Target, general secretion pathway protein GspE from Prochlorothrix hollandica: MPLGEILLRRELITSDNLRSALQAQHQTPNKRLGEILIEQGLITLEDLEASIQEQHWRRNGFWFLND

Starting antibody Fv: VH: QVQLQESGPGLVKPSETLSLTCTVSGGPIDSENFYWGWIRQPPGKGLEWIGSIRYDGITKYNPSLKSRVTISVDTSKNQFSLKMNSMTAADTAVYYCARAISLFAGGGGGLEELIFSYWGQGTLVTVSS VL: QSALTQPPSVSGAPGQRVAISCTGSSANIGAGSYVHWYQQLPRTAPKLLIYGNKNRASGVPDRFSGSQSGTSASLVITGLQPEDEADYFCQSADSSLRAEVFGTGTKVTVL

Modelled complex:
Amino acid sequence: MPLGEILLRRELITSDNLRSALQAQHQTPNKRLGEILIEQGLITLEDLEASIQEQHWRRNGFWFLND
Amino acid sequence: QVQLQESGPGLVKPSETLSLTCTVSGGPIDSENFYWGWIRQPPGKGLEWIGSIRYDGITKYNPSLKSRVTISVDTSKNQFSLKMNSMTAADTAVYYCARAISLFAGGGGGLEELIFSYWGQGTLVTVSS
Amino acid sequence: QSALTQPPSVSGAPGQRVAISCTGSSANIGAGSYVHWYQQLPRTAPKLLIYGNKNRASGVPDRFSGSQSGTSASLVITGLQPEDEADYFCQSADSSLRAEVFGTGTKVTVL
């Protein structure tokens, strides 16, 4: 599951937020999505770290349904 | 919550080897997005980065210490370790383990820009003369 | 001779503003490396305070702010509180040393 989808499922960002951030990333392809979302004030570092941990567990056969 | 706890001897004789272990709980050590670091602080002094490791064994060392430092990871135990050879009185310090994330694509010449977001409580290592 | 130099100490009365400089070089802050700040309360581990020059870590009051300009960074504490008495360290990556580098540290004293 891509990181952006985990952030949506956690209700940390909206679909419009994600679309806008992906557009910004396309214009600055050396920036990571998490960096852009933090610069935009949409998520915290803690939100990002928790979402990365969930992504890891989903890839390794452990995943949680949040919400 | 991810938690880190250092373990190892508090006293080391001069010229001997320090061996410390950091046990990680509440989160995976084998995530490619996390880095595992050792940082030390002599009493009353500042912080010095010793080195960092990923779960797959990729390591970076402070070049001033590299000749006598080995950092390793054991994913089956959710632990990473520090070995430092040829200890002297100047190596007396509180030793911290920490989890870091590389968020920013920096201009640091191939070195990741690490943010040390979680720290162990630290363990004092005294090198007796 | 740290690559990141801070004043050894700063002080202020409760409610005042203090600023802590972190002076780097073209090999670190001046090359675009981000600055992070750590608070270390007496006899405790460092705690992440500010990351990416200006972003506050979770639970950090908005009286703490960070900024970067040129080869230097600054941590500002407004409305100084007694619990802010601690050591503060900046941190960045240095391409010349090929190392993560912490600043020399600043003791904040609340008068």
């Amino acid at each position: 599951m891509p990181l952006g989808e985990i952030l949506l499922r956690r209700e940390l960002i909206t679909s419009d937020n994600l679309r806008s951030a992906l557009q910004a990333q396309h214009q600055t392809p050396n920036k990571r999505l998490g960096e852009i979302l933090i610069e935009q004030g949409l998520i915290t570092l803690e939100d990002l770290e928790a979402s990365i941990q969930e992504q890891h567990w989903r890839r390794n056969g452990f995943w949680f349904l949040n919400d | 919550q991810v938690q880190l706890q250092e373990s190892g001897p508090g006293l080391v004789k001069p010229s001997e080897t320090l061996s410390l272990t950091c046990t990680v709980s509440g989160g995976p050590i084998d995530s490619e997005n996390f880095y595992w670091g050792w940082i030390r602080q002599p009493p009353g002094k500042g912080l010095e980065w010793i080195g960092s490791i990923r779960y797959d064994g990729i390591t970076k060392y402070n070049p001033s210490l590299k000749s006598r430092v080995t950092i390793s990871v054991d994913t089956s135990k959710n632990q990473f370790s520090l070995k430092m050879n040829s200890m002297t009185a100047a190596d007396t310090a509180v030793y911290y383990c920490a989890r870091a994330i590389s968020l920013f694509a920096g201009g640091g010449g191939g070195l990741e820009e690490l943010i040390f977001s979680y720290w162990g409580q630290g363990t004092l290592v005294t090198v007796s003369s | 001779q740290s690559a990141l130099t801070q004043p050894p100490s700063v002080s202020g009365a409760p409610g005042q503003r203090v600023a802590i400089s972190c002076t780097g070089s073209s090999a670190n802050i001046g090359a675009g490396s981000y600055v992070h700040w750590y608070q270390q309360l007496p006899r405790t581990a460092p705690k992440l305070l500010i990351y990416g020059n200006k972003n506050r870590a979770s639970g950090v009051p908005d009286r703490f702010s960070g900024s970067q300009s040129g080869t230097s960074a600054s941590l500002v504490i407004t409305g100084l509180q007694p619990e802010d008495e601690a050591d503060y360290f900046c941190q960045s990556a240095d391409s010349s040393l090929r190392a993560e580098v912490f600043g020399t540290g600043t003791k904040v004293t609340v008068l």

The site is mostly helical. It offers hydrophobic side chains (Ile38, Leu45, Leu48, Ile52), acidic ones (Glu35, Glu39, Glu46, Glu49) and a stretch running from Gln53 through His56 and Trp57 to Arg59. A neighbouring loop carries the basic Lys31 and Arg32.

Binder residues are marked HC for heavy chain or LC for light chain, and unmarked residues belong to the target. Numbering is sequential along each chain. Each round is compared with the parent sequence, the best design up to that point. All structures and binding effects here are computed, and only experiments could confirm them.

## Round 1: LC 51

What does LC p.Tyr51Trp do to the interface?

Prediction: The modelled interface deteriorates, and the parent sequence stays. LC Tyr51, a framework residue, rests against Ile38 and Leu45 and hydrogen-bonds to the Leu45 backbone. With tryptophan, the binder cannot be placed reliably, so its contacts are unknown. The larger ring may fit poorly, and it lacks the hydroxyl.

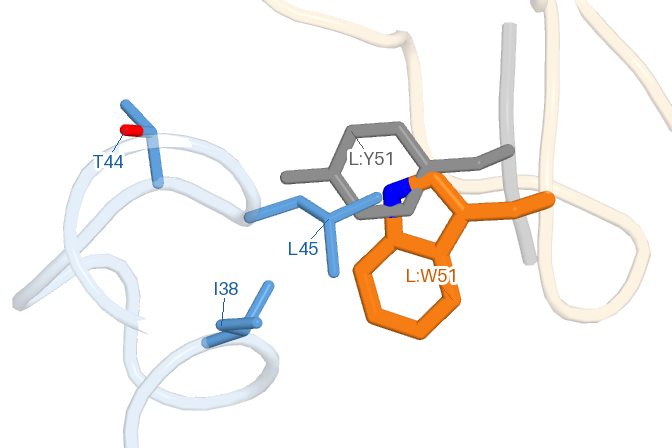
LC p.Tyr51Trp with Ile38, Thr44 and Leu45, showing the old side chain in gray, the new one in orange and target residues in blue. Throughout, dashed lines are the polar contacts of just the one model drawn; the text follows the consensus of the predictions, so the two can differ.

## Round 2: HC 33

How does HC p.Asn33Asp in CDR-H1 fare?

Prediction: Predicted binding is stronger, and the swap is carried forward. HC Asp33 keeps the asparagine's contact with Ile52 and adds a salt bridge to Arg32, so gaining charge without bulk probably helps. Elsewhere, LC Tyr34 gains a hydrogen bond to Glu39, while HC Leu103 leaves Gly34 and Ile38.

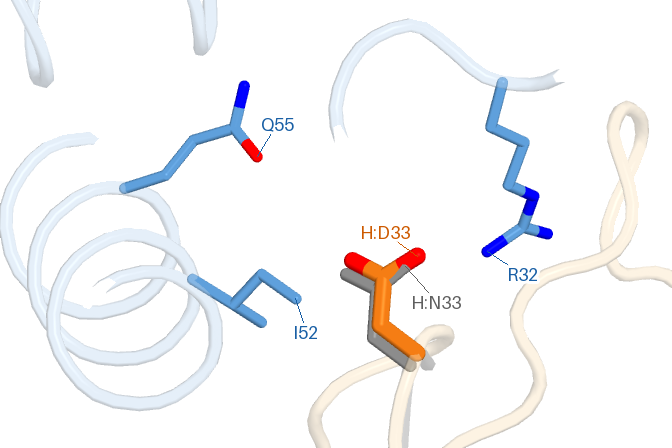
HC p.Asn33Asp with Arg32, Ile52 and Gln55.

## Round 3: HC 104

What follows from HC p.Phe104Ser in CDR-H3?

Prediction: The modelled interface improves, and the serine joins the parent sequence. HC Phe104 makes a backbone hydrogen bond to Arg32, whereas serine only grazes Asn30, Arg32 and Glu35. The contacts do not explain the gain, though a small polar residue may suit these polar surroundings better than a hydrophobic ring.

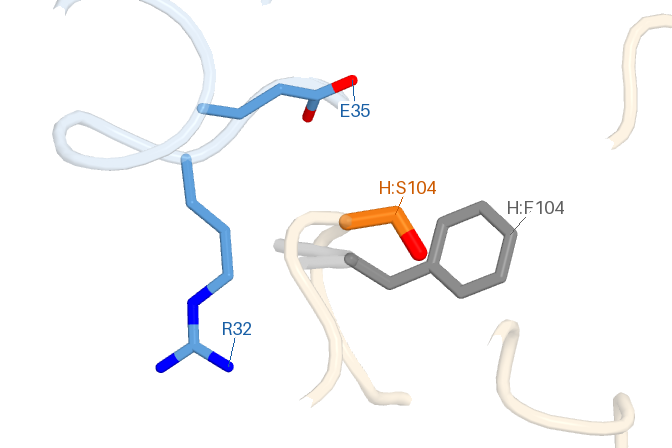
HC p.Phe104Ser with Arg32 and Glu35.

## Round 4: HC 99 and LC 34

What is the effect of HC p.Arg99Ser + LC p.Tyr34Phe?

Prediction: Predicted binding is much weaker, and both swaps are dropped. HC Arg99 forms a salt bridge with Glu49 and a hydrogen bond to Gln53, while LC Tyr34 hydrogen-bonds to Glu35 and Glu39. The variant yields no dependable model of the complex. Each swap removes a partner for acidic residues, so either could be responsible.

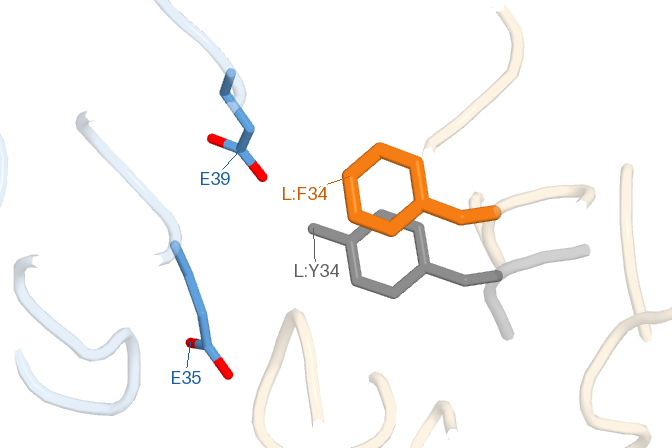
LC p.Tyr34Phe with Glu35 and Glu39.

## Round 5: HC 28 and LC 51

How does the interface respond to HC p.Pro28Ala + LC p.Tyr51Phe?

Prediction: The modelled interface deteriorates sharply, so the parent sequence stands. HC Pro28 nestles against Gln53, His56 and Trp57, where alanine offers just a backbone hydrogen bond to Gln53. LC Phe51 still meets Ile38 and Leu45 but, lacking the hydroxyl, loses the bond to the Leu45 backbone. Both losses are plausible causes.

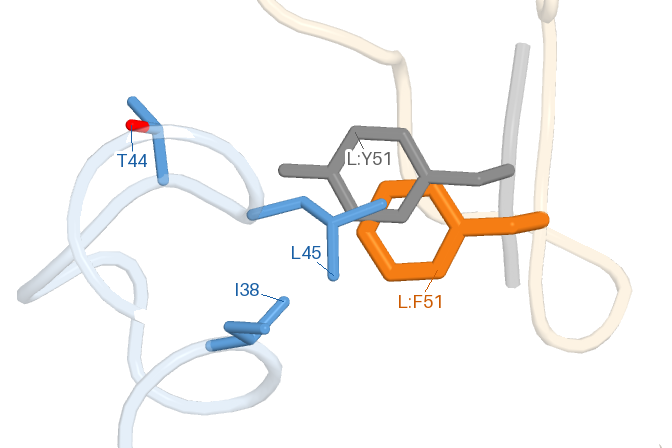
LC p.Tyr51Phe with Ile38, Thr44 and Leu45.

## Round 6: HC 103 and 104

What comes of HC p.Leu103Pro + HC p.Ser104Leu?

Prediction: Predicted binding is weaker, and neither swap is kept. HC Leu103 lies against Glu35, but proline touches Leu48 instead. HC Leu104 leans on Glu35, which the serine only brushes, and LC Tyr34 loses its hydrogen bond to Glu39. Proline may distort the loop, or leucine may be too hydrophobic beside the glutamate.

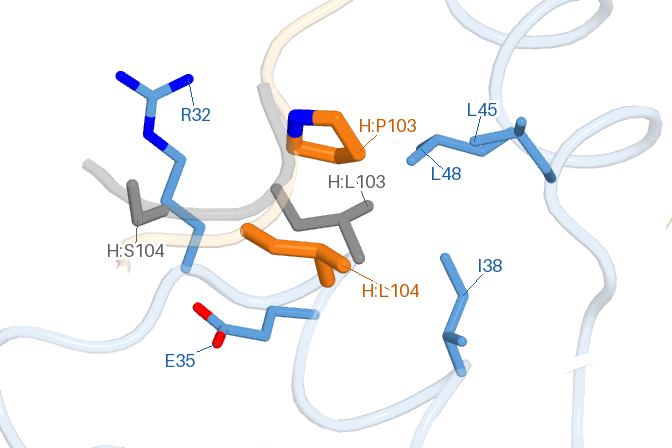
HC p.Leu103Pro + HC p.Ser104Leu with Arg32, Glu35, Ile38, Leu45 and Leu48.

## Round 7: HC 103 and LC 34

Where does HC p.Leu103Phe + LC p.Tyr34Arg lead?

Prediction: The modelled interface improves, and both swaps enter the parent sequence. HC Phe103 reaches Ile38 as well as the leucine's partner, Glu35. In CDR-L1, LC Arg34 replaces the tyrosine's hydrogen bonds to Glu35 and Glu39 with salt bridges, although it sits near the positive Lys31. HC Ser104 also gains a backbone hydrogen bond to Glu35. Hydrophobic contact and charge pairing may both contribute, but their shares cannot be separated.

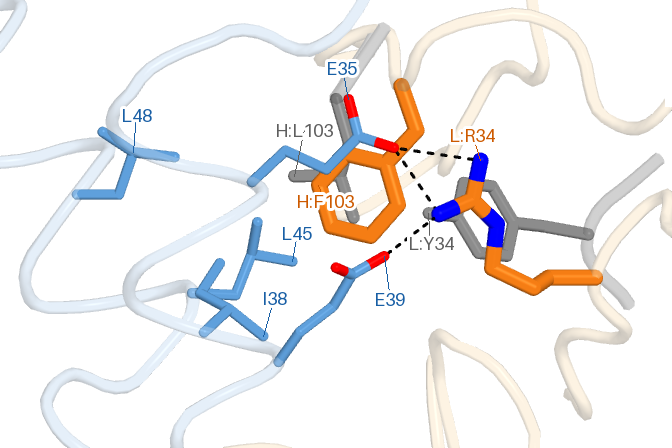
HC p.Leu103Phe + LC p.Tyr34Arg with Glu35, Ile38, Glu39, Leu45 and Leu48.

## Round 8: HC 31 and 117

What happens with HC p.Ser31Asn + HC p.Ser117Ile?

Prediction: Far weaker predicted binding leaves the parent sequence in place. HC Asn31 touches His56 just as the serine does. HC Ile117 trades the serine's hydrogen bond to Glu49 for nonpolar contact with Leu45 and Glu49, and HC Pro28 slips off Gln53. Crowding a carboxylate while removing its partner is a likely cost, though neither swap is tested alone.

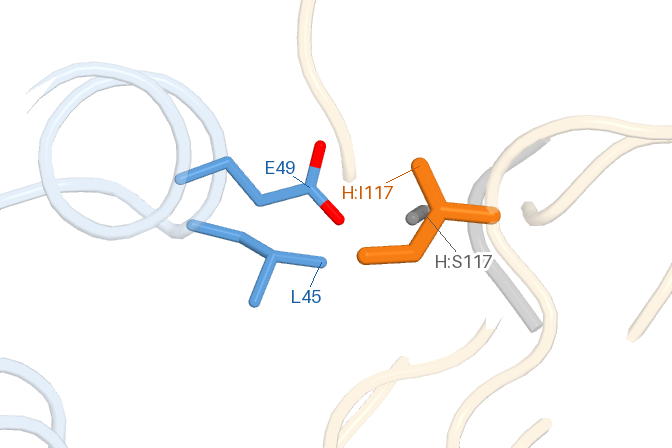
HC p.Ser117Ile with Leu45 and Glu49.

## Round 9: HC 27 and LC 55

What does the pair HC p.Gly27Ser + LC p.Asn55His bring?

Prediction: Predicted binding is stronger, and both swaps are retained. HC Ser27, like the glycine, hardly reaches Gln53. In CDR-L2, LC His55 settles against Ile38, which the asparagine only skims. The ring may cover that hydrophobic side chain better, but an effect of the serine on loop shape cannot be excluded.

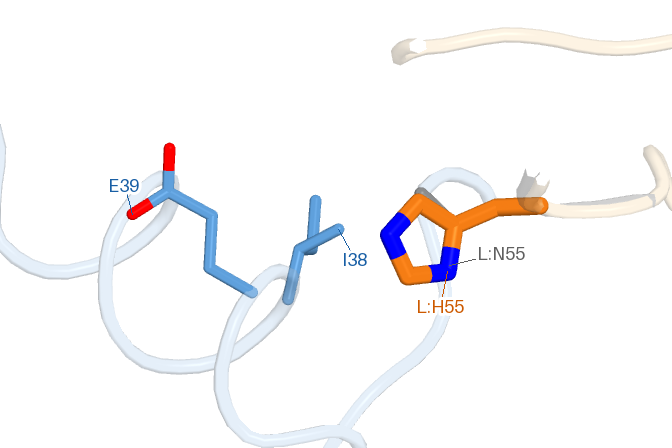
LC p.Asn55His with Ile38 and Glu39.

## Round 10: HC 112

How does HC p.Glu112Asp in CDR-H3 compare?

Prediction: The modelled interface is essentially unchanged, and the parent sequence keeps its glutamate. Both acids form a salt bridge with Arg32, whose flexible side chain can probably adjust to the shorter partner.

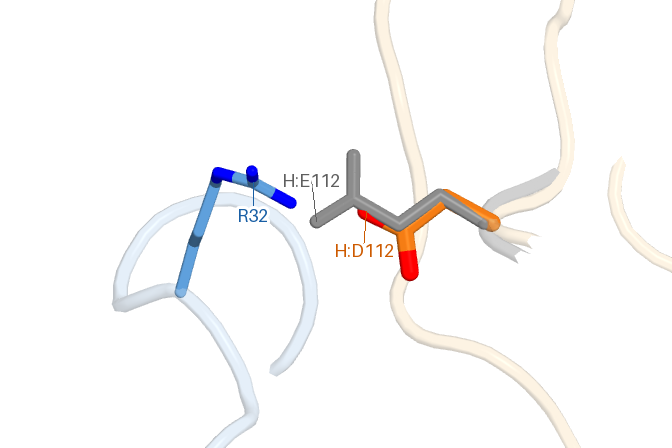
HC p.Glu112Asp with Arg32.

## Round 11: HC 30

What is the result of HC p.Asp30Asn?

Prediction: Predicted binding holds level, and the swap is not adopted. HC Asp30 lies against His56 and hydrogen-bonds to it. Asparagine also bonds to His56, including through the backbone, which suggests that this contact does not need a negative charge.

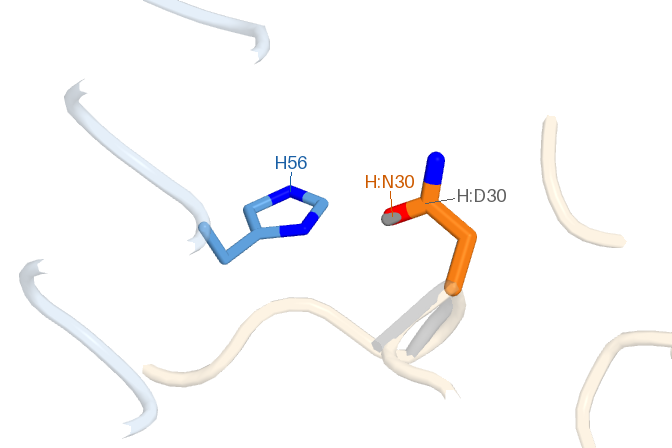
HC p.Asp30Asn with His56.

## Round 12: HC 99

How does the design respond to HC p.Arg99Asn?

Prediction: The modelled interface deteriorates greatly, so the arginine stays. Asparagine loses both the salt bridge to Glu49 and the hydrogen bond to Gln53, keeping only a faint touch on Glu49. This lone swap suggests that the position needs reach and positive charge, which the serine of round 4 also lacks.

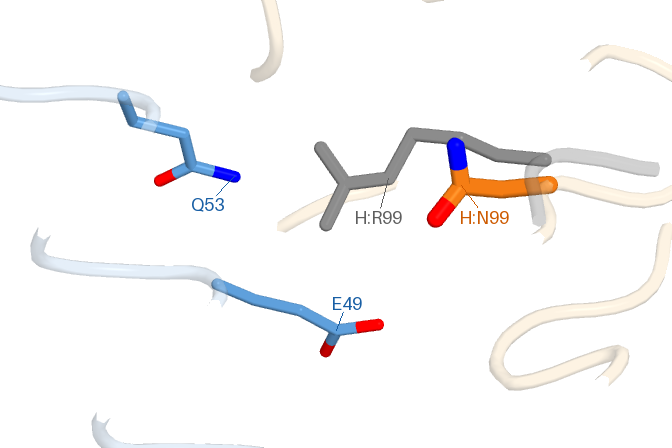
HC p.Arg99Asn with Glu49 and Gln53.

## Round 13: HC 27

What does HC p.Ser27Gln change?

Prediction: Predicted binding is weaker, and the serine remains. Glutamine makes fuller contact with Gln53, but HC Pro28 loses that residue and HC Asp30 loses its hold on His56. The longer side chain seems to displace its CDR-H1 neighbours, at a cost that new contacts elsewhere, with Leu48 and Glu49, do not repay.

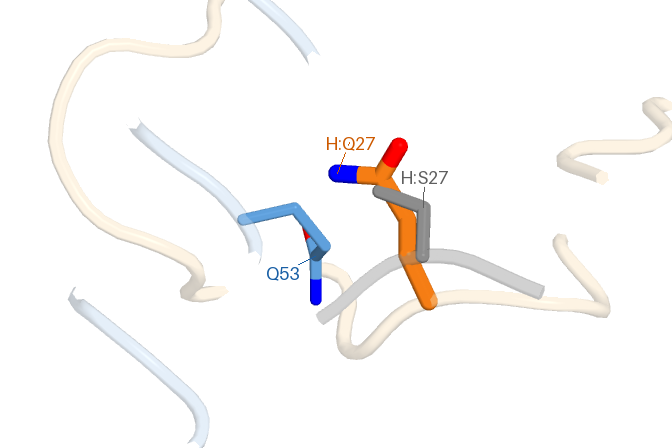
HC p.Ser27Gln with Gln53.

## Round 14: HC 102

What effect does HC p.Ser102Arg have?

Prediction: There is no clear change in predicted binding, and the parent sequence stays. The serine's backbone hydrogen bond to Arg32 disappears, and the new positive charge lies close to that same arginine. Both changes look unfavorable, so the contacts leave this result unexplained.

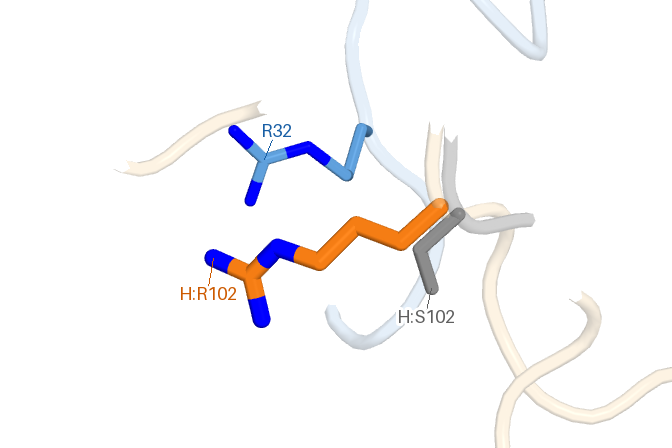
HC p.Ser102Arg with Arg32.

## Round 15: HC 102

And what of HC p.Ser102Trp?

Prediction: The modelled interface is about as good as before, and the swap is set aside. Tryptophan preserves the backbone hydrogen bond and adds side-chain contact with Arg32, while HC Ile101 shifts from Glu49 toward Leu48 and Ile52. With serine, arginine and tryptophan faring alike, this position appears tolerant.

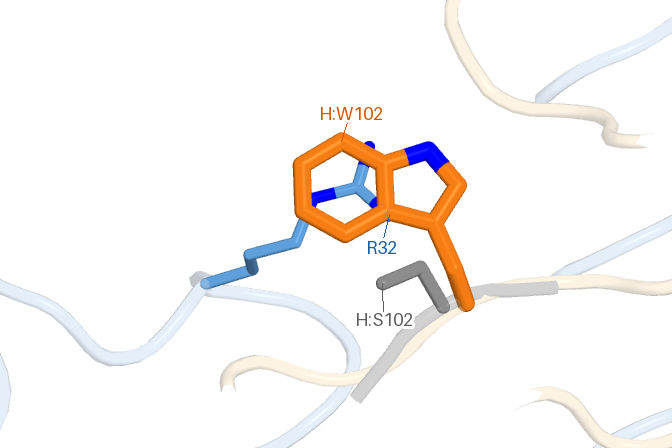
HC p.Ser102Trp with Arg32.

## Round 16: HC 101 and 103

How does HC p.Ile101Pro + HC p.Phe103Pro turn out?

Prediction: Predicted binding is much weaker, and both swaps are discarded. HC Pro101 keeps the isoleucine's contacts with Leu45 and Glu49. HC Pro103 gives up the phenylalanine's seat on Glu35 and Ile38, only grazing Arg32 and Glu35. HC Ser104 also loses its Lys31 contact and its backbone bond to Glu35. Either proline could be bending CDR-H3 out of shape.

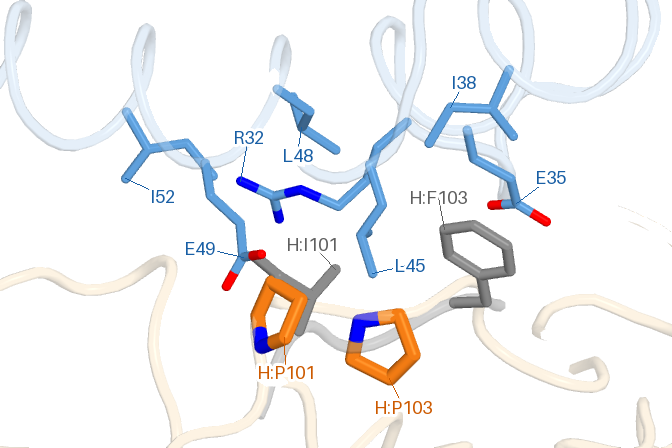
HC p.Ile101Pro + HC p.Phe103Pro with Arg32, Glu35, Ile38, Leu45, Leu48, Glu49 and Ile52.

## Round 17: HC 33 and 103

What results from HC p.Asp33Gln + HC p.Phe103Trp?

Prediction: The modelled interface deteriorates, and the parent sequence is kept. HC Gln33 touches Ile52 like the aspartate, which by now shows no salt bridge to Arg32. HC Trp103 meets Glu35 and Ile38 as phenylalanine does, but HC Ser104 leaves Lys31 and LC Ser58 loses close contact with Glu46. Lost charge or added bulk may be responsible, and the contacts do not decide between them.

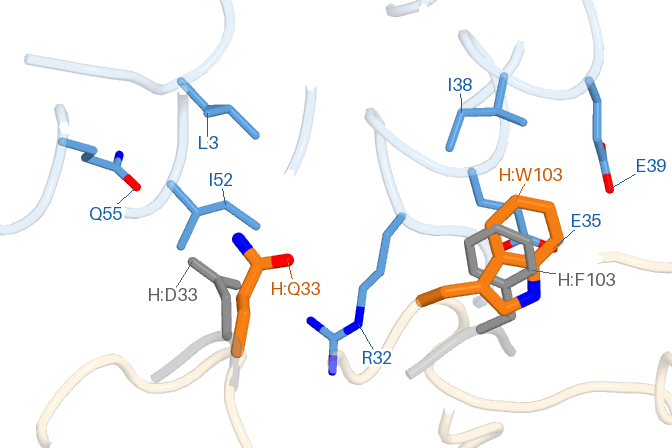
HC p.Asp33Gln + HC p.Phe103Trp with Leu3, Arg32, Glu35, Ile38, Glu39, Ile52 and Gln55.

## The resulting design

The best design overall comes from round 9: VH: QVQLQESGPGLVKPSETLSLTCTVSGSPIDSEDFYWGWIRQPPGKGLEWIGSIRYDGITKYNPSLKSRVTISVDTSKNQFSLKMNSMTAADTAVYYCARAISFSAGGGGGLEELIFSYWGQGTLVTVSS VL: QSALTQPPSVSGAPGQRVAISCTGSSANIGAGSRVHWYQQLPRTAPKLLIYGNKHRASGVPDRFSGSQSGTSASLVITGLQPEDEADYFCQSADSSLRAEVFGTGTKVTVL

It carries HC p.Gly27Ser + HC p.Asn33Asp + HC p.Leu103Phe + HC p.Phe104Ser + LC p.Tyr34Arg + LC p.Asn55His. Its predicted binding is far stronger than at the start, and its interface is modelled with confidence.

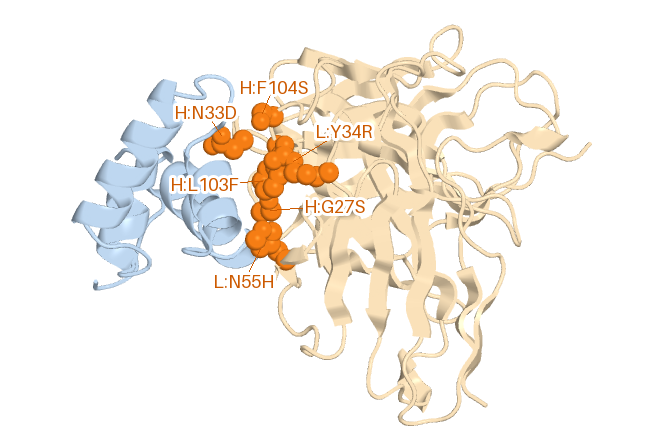
The whole final complex, with the target in pale blue, the binder in pale orange and side chains that differ from the start as orange spheres.

## What this target wants

The predictions favor positive or hydrogen-bonding partners for the target's glutamates. The clearest case is HC Arg99, which reaches Glu49 and Gln53. Evidence from paired swaps also supports HC Ser117 beside Glu49 and LC Arg34 between Glu35 and Glu39.

Around Ile38 and Leu45, the favored designs use rings of moderate size: HC Phe103, LC His55 and LC Tyr51, whose hydroxyl can bond to the target backbone. They keep HC Pro28 against Gln53, His56 and Trp57, aspartate at HC 33, and small serines at HC 27 and HC 104. There is more freedom at HC 102, at HC 30 (aspartate or asparagine) and at HC 112 (either acid).

The models argue against short neutral residues at HC 99, a long side chain at HC 27 and tryptophan at LC 51. Less certainly, since these swaps come in pairs, they discourage proline at HC 101 or HC 103 and hydrophobic replacements for the polar groups that meet the glutamates.